Interviewer: The target is translation initiation factor IF-3 from Pseudomonas aeruginosa: MIIKREMRQDKRAQPKPPINENISAREVRLIGADGQQVGVVSIDEAIRLAEEAKLDLVEISADAVPPVCRIMDYGKHLFEKKKQAAVAKKNQKQAQVKEIKFRPGTEEGDYQVKLRNLVRFLSEGDKAKVSLRFRGREMAHQELGMELLKRVEADLVEYGTVEQHPKLEGRQLMMVIAPKKKK

The starting binder is: SEEEAEEEEADKQALLRELEELEAELSAQFERMLAVDRKNLAEARRRAEEEGAAGQQGVDDAEEILAATERLKIYAMGEFRKILEEVRAEQ

Backbone model:
Amino acid sequence: MIIKREMRQDKRAQPKPPINENISAREVRLIGADGQQVGVVSIDEAIRLAEEAKLDLVEISADAVPPVCRIMDYGKHLFEKKKQAAVAKKNQKQAQVKEIKFRPGTEEGDYQVKLRNLVRFLSEGDKAKVSLRFRGREMAHQELGMELLKRVEADLVEYGTVEQHPKLEGRQLMMVIAPKKKK
Amino acid sequence: SEEEAEEEEADKQALLRELEELEAELSAQFERMLAVDRKNLAEARRRAEEEGAAGQQGVDDAEEILAATERLKIYAMGEFRKILEEVRAEQ
């Protein structure tokens, strides 16, 4: 009995399983909800059968040819979204806002370093405050600061949504980007 | 505010109970699936004893399904445990 447990540990390699429309194969070996082997079917037929049963289609073995998929209740994915929403709500209340400060003349190398940090903040679920302070003669060229923030917004479009558009308050231009739930 | 803090703690405790209930439901589903997979493997092995080499593919298929289901269970239950730990550690 102990030997069986050790052999099972060797089977614990665990990539995240694709489900439903995230399954990329065109044909799959389908296992029904009752454990019956349905056989090799198209992905469209497998999805249709899962939808008829009001269940999920889960790829359980990607290494097989064709991949093995199983119809089962995997609605725990919805629960993961509920948990993430509750955590994000609490983090927003605690002002988990990470700020990166730019200059109107930020050079490309420095820009990329700061952009990578902004991507990291958003990927970790934090809001990103992007600010830029004008000093001295820089006030005469506020459009350069606006152009910089518009560039940052465009470069972050995959990672977040603008929550507060660029707003000039005194000598400071700032915007806030909220993270998207999916990276 | 003390009222907001009490509401947040109540929300946390409700979430923890919901998570624990779903964990139990998911575990029970995997146990039922594994029981079917083991039954199917035993049947495939009995047929292979009668059919010889011709029955070996059925054994190989049933073994793959069982192993894949076990791997999925480990992944899914592990993810639930991580979620539970994150929620518990919030305070």
């Amino acid at each position: 009995m102990i030997i069986k447990r050790e052999m099972r540990q060797d089977k614990r390699a665990q990539p995240k399983p694709p489900i439903n429309e995230n399954i990329s194969a065109r044909e799959v070996r389908l296992i029904g909800a009752d454990g019956q082997q349905v056989g090799v079917v198209s992905i469209d037929e497998a999805i249709r059968l899962a939808e008829e049963a009001k269940l999920d289609l889960v790829e359980i073995s990607a290494d097989a040819v064709p991949p093995v998929c199983r119809i089962m209740d995997y609605g725990k994915h919805l629960f993961e979204k509920k948990k993430q929403a509750a955590v994000a709500k609490k983090n927003q209340k605690q002002a988990q806002v990470k700020e990166i400060k730019f200059r109107p003349g930020t050079e490309e190398g420095d820009y990329q370093v700061k952009l990578r940090n902004l991507v990291r903040f958003l990927s970790e679920g934090d809001k990103a405050k992007v600010s830029l302070r004008f000093r001295g003669r820089e006030m005469a060229h506020q459009e350069l600061g606006m152009e910089l923030l518009k560039r940052v917004e465009a470069d972050l479009v995959e990672y977040g949504t603008v929550e507060q558009h660029p707003k000039l308050e005194g000598r400071q231009l700032m915007m806030v980007i909220a993270p998207k739930k999916k990276k | 505010s003390e009222e907001e803090a009490e509401e947040e703690e109540a929300d946390k405790q409700a979430l923890l109970r919901e998570l624990e209930e779903l964990e139990a439901e998911l575990s029970a589903q995997f146990e039922r699936m594994l029981a079917v997979d083991r039954k199917n493997l035993a049947e495939a092995r009995r047929r292979a004893e009668e059919e010889g080499a011709a029955g070996q593919q059925g054994v190989d298929d049933a073994e793959e399904i069982l192993a894949a289901t076990e791997r999925l269970k480990i992944y899914a239950m592990g993810e639930f445990r991580k979620i539970l730990e994150e929620v518990r550690a919030e305070q």

Designer: All structures and changes in binding described here are predictions, not measurements.

Interviewer: What happens with D37Y, I65Q and A76W in the binder?

Designer: This mutant is predicted to bind far more weakly and is dropped. Originally, binder D37 forms a salt bridge with target R70, I65 rests against target I31 and Q37, and A76 grazes target Y74. The mutant cannot be placed reliably. Lost charge pairing, added polarity or crowding could each be responsible.

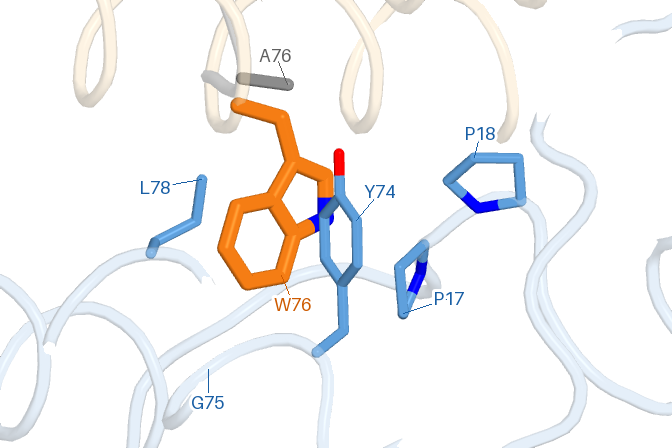
A76W near target P17, Y74 and L78, with the old side chain gray, the new one orange and target residues blue. Each close-up shows one of several predicted models, with close polar atoms joined by dashes; only those that persist from model to model count as bonds in the text.

Interviewer: And N40L, in the first helix?

Designer: It is predicted to be harmless, but brings no gain, so N40 stays. A hydrogen bond to the backbone of target G35 gives way to packing against that glycine, and the binder shifts. That bond appears dispensable.

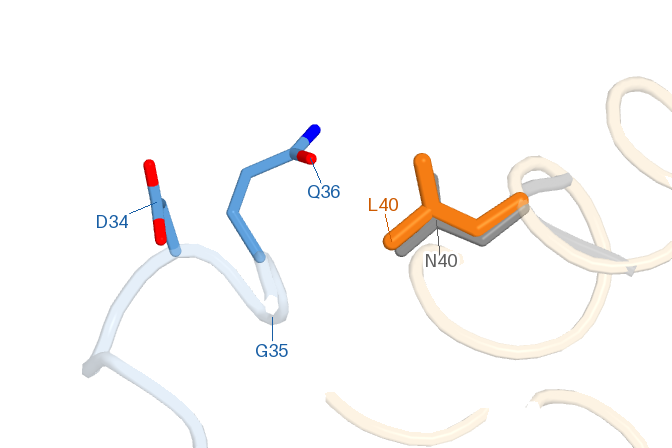
N40L beside target D34, G35 and Q36.

Interviewer: What about D61L, in the second helix?

Designer: The mutant is predicted to bind more tightly and becomes the best design so far. Aspartate forms a salt bridge with target R29; leucine lies against R29 and also reaches target Q37 as the pose adjusts. Both have hydrocarbon stretches, and covering these may be worth more than the charge pair.

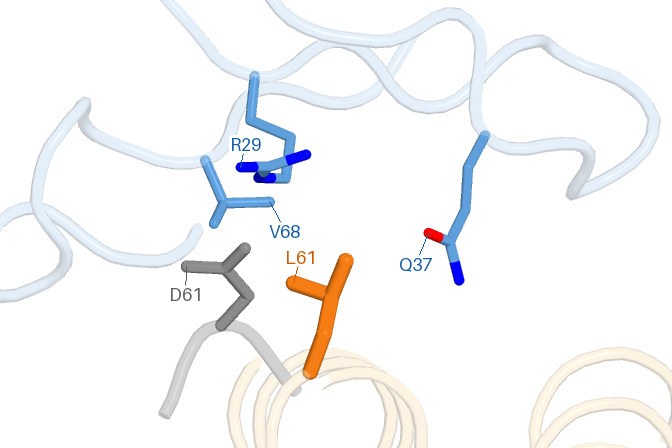
D61L with target R29, Q37 and V68.

Interviewer: Suppose E4Y and I83W are added to that.

Designer: Predicted binding is about the same, and neither is kept. Binder position 4 has no lasting contact either way. In the second helix, I83 touches target K81, while tryptophan also spans L78 and K82. However, the binder moves and its L26 leaves target H77, so gains and losses may cancel.

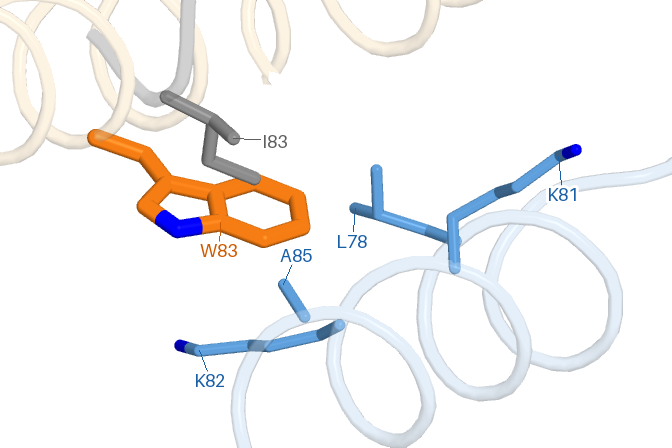
I83W near target L78, K81 and K82.

Interviewer: How do S1Q, A68L and T69W fare?

Designer: The modelled interface deteriorates severely, and they are discarded. Beforehand, binder S1 has no stable partner, A68 sits against target I60, and T69 hydrogen-bonds to target R70. No dependable pose emerges afterwards. Larger side chains may not fit along this part of the second helix, though no single mutation can be blamed.

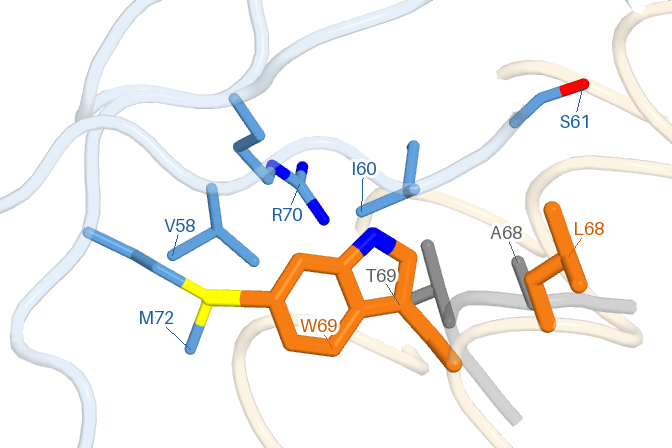
T69W and A68L among target I60, R70 and M72.

Interviewer: What does L22S do, in the first helix?

Designer: Its predicted effect is neutral, so the best design so far stands. Leucine contacts target E80, whereas serine meets target L78 in a shifted pose. A large hydrophobic side chain seems unnecessary here.

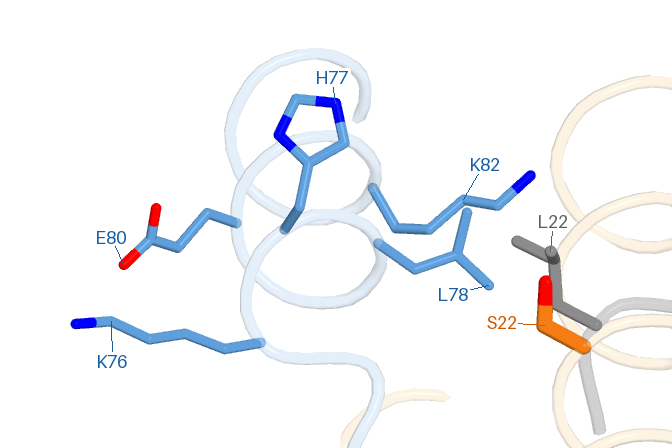
L22S near target H77, L78 and E80.

Interviewer: And L26G, M33F and Y75F together?

Designer: They are predicted to be harmless overall, but are not retained. Glycine gives up the contact with target H77. Binder F33 covers target R70 and M72, as methionine does, and F75 stays on the target loop at Q14, K16 and P17, adding P15. Tyrosine's ring may therefore matter more than its hydroxyl.

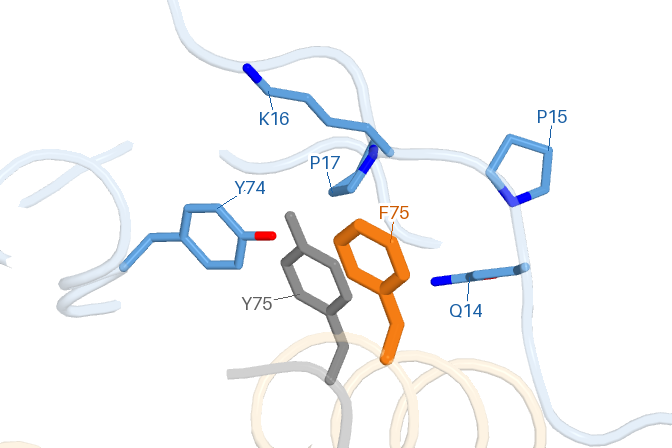
Y75F alongside target Q14, P15, K16 and P17.

Interviewer: What if L22S comes with E8R and I74E?

Designer: That mutant is predicted to bind slightly better, and all three carry forward. Binder position 22 trades target E80 for K81, and binder F80 picks up target H77. Positions 8 and 74 lack persistent contacts before and after, so the contacts do not clearly explain the small gain.

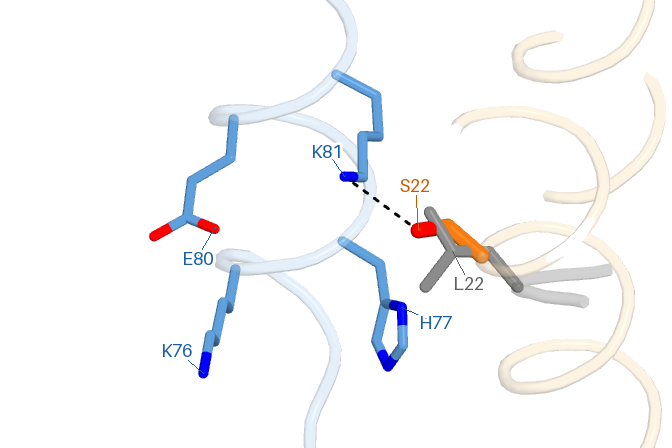
L22S with target H77, E80 and K81.

Interviewer: From there, what about S22L and L26A?

Designer: The predicted effect is negative, so S22 and L26 remain. Binder position 22 still touches target K81, but position 26 switches from target H77 to L78. The binder shifts, and its L15 and L19 lose target Q84 and K81. Shortening L26 is not a sufficient explanation, since glycine is tolerated there in another combination.

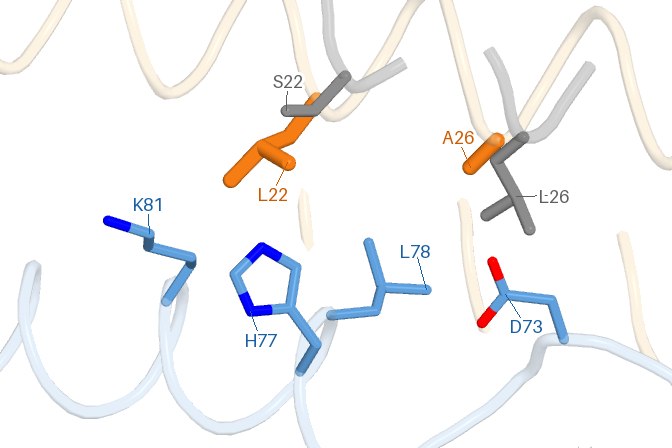
S22L and L26A near target H77, L78 and K81.

Interviewer: What comes of E4G, Q29R and L72Q?

Designer: They are predicted to be very harmful and are rejected. Binder E4 has no regular partner, but Q29 lies against target M72 and hydrogen-bonds to the backbone of D73, while L72 nestles among target P17, V58 and Y74. The mutant's placement is too uncertain to interpret. Polar glutamine in that hydrophobic patch could be costly, as could a longer, charged residue at 29.

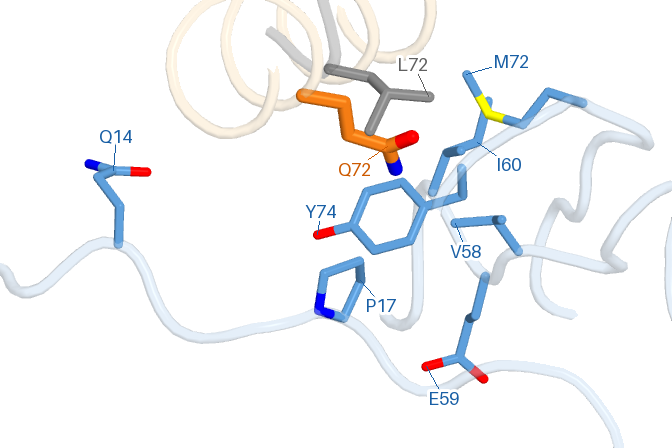
L72Q among target P17, V58, M72 and Y74.

Interviewer: How about S22Y, F30W and I83E?

Designer: This mutant is predicted to bind worse and is set aside. Binder Y22 leaves target K81 for G75 and L78, hydrogen-bonding to the G75 backbone, and W30 keeps target M72. Binder E83 exchanges target K82 for F79 and a salt bridge with K76, but approaches the negatively charged E80. Repulsion, or first-helix packing lost as the pose moves, may outweigh the new bonds.

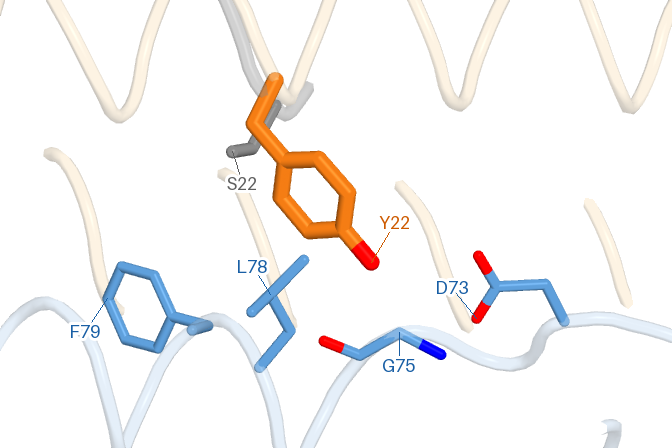
S22Y beside target G75, L78 and F79.

Interviewer: And E25T, Y75M and E79W?

Designer: The modelled interface deteriorates, so none is adopted. Binder T25 makes fuller contact with target H77, but M75 loses target Q14. Binder W79 trades a salt bridge with target K82 for packing against K16, P17, Y74 and L78. The pose changes too, and the added packing apparently fails to repay the losses.

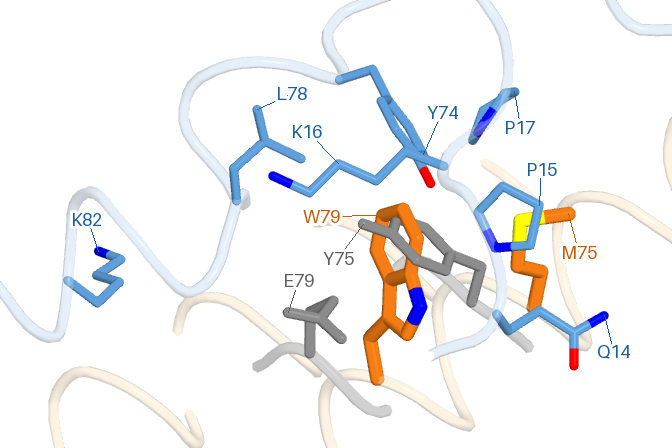
Y75M and E79W near target K16, P17, Y74 and K82.

Interviewer: What do F80M and E90L do?

Designer: The pair is predicted to be helpful, giving a new best design so far. Binder F80 touches target H77, L78 and K81; flexible methionine keeps only L78. In the binder's terminal loop, L90 retains target K89 and adds A88, a suitable nonpolar partner. Binder E25 also gains a salt bridge with target K76. Either mutation could account for the benefit.

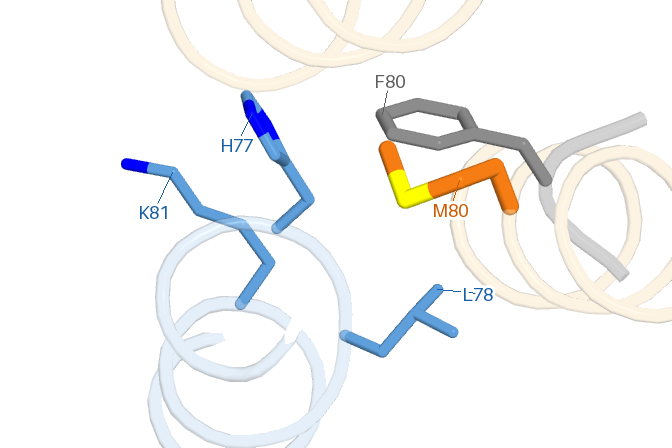
F80M beside target H77, L78 and K81.

Interviewer: And L61Y with Y75Q?

Designer: The mutant is predicted to bind more weakly and is not kept. Binder Y61 adds a hydrogen bond to target R29 and contact with Q37, but Q75 holds only target Q14, losing P15, K16 and P17. Aromatic rings stack well against proline, so losing the ring is a plausible cause, though not an isolated one.

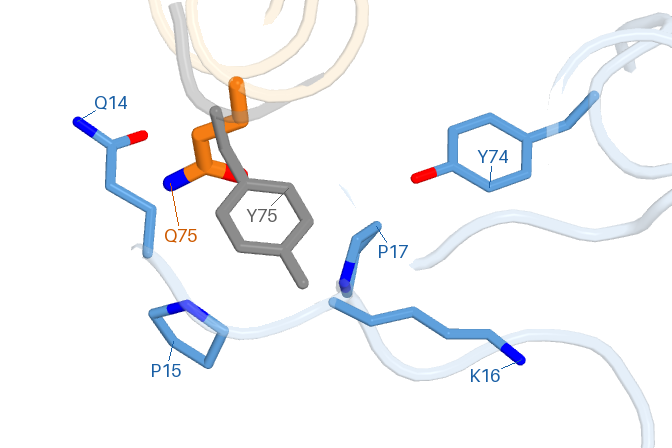
Y75Q alongside target Q14, P15, K16 and P17.

Interviewer: Which design comes out best overall?

Designer: The one carrying E8R, L22S, D61L, I74E, F80M and E90L, which has a confidently modelled interface and is predicted to bind far better than the start: SEEEAEEREADKQALLRELEESEAELSAQFERMLAVDRKNLAEARRRAEEEGAAGQQGVDLAEEILAATERLKEYAMGEMRKILEEVRALQ

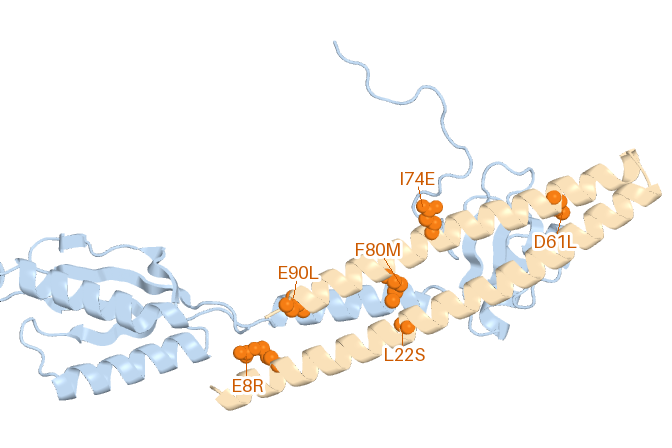
The final complex, with the target pale blue, the binder pale orange and side chains that differ from the start as orange spheres.

Interviewer: So what does this target want from a binder?

Designer: The predictions favor hydrophobic side chains along the binder's second helix: L61 against target R29, I65 against I31, and L72 against P17, V58 and M72. Leucine at 61 is the only gain traced to a single mutation. They also favor an aromatic ring at 75 for the target's Q14 to P17 loop, and M80 with L90 along the target helix.

Around these, the favored designs keep binder F30 and M33 over target M72, a small A68 against I60, and specific polar partners: binder Q29 for the target's D73 backbone, and D37 and T69 for target R70.

Judging from combined mutations, the predictions argue against polar residues at binder positions 65 and 72, bulk at 68, 69 and 76, and removing the ring at 75. Extra contacts alone are a poor guide when they displace existing ones.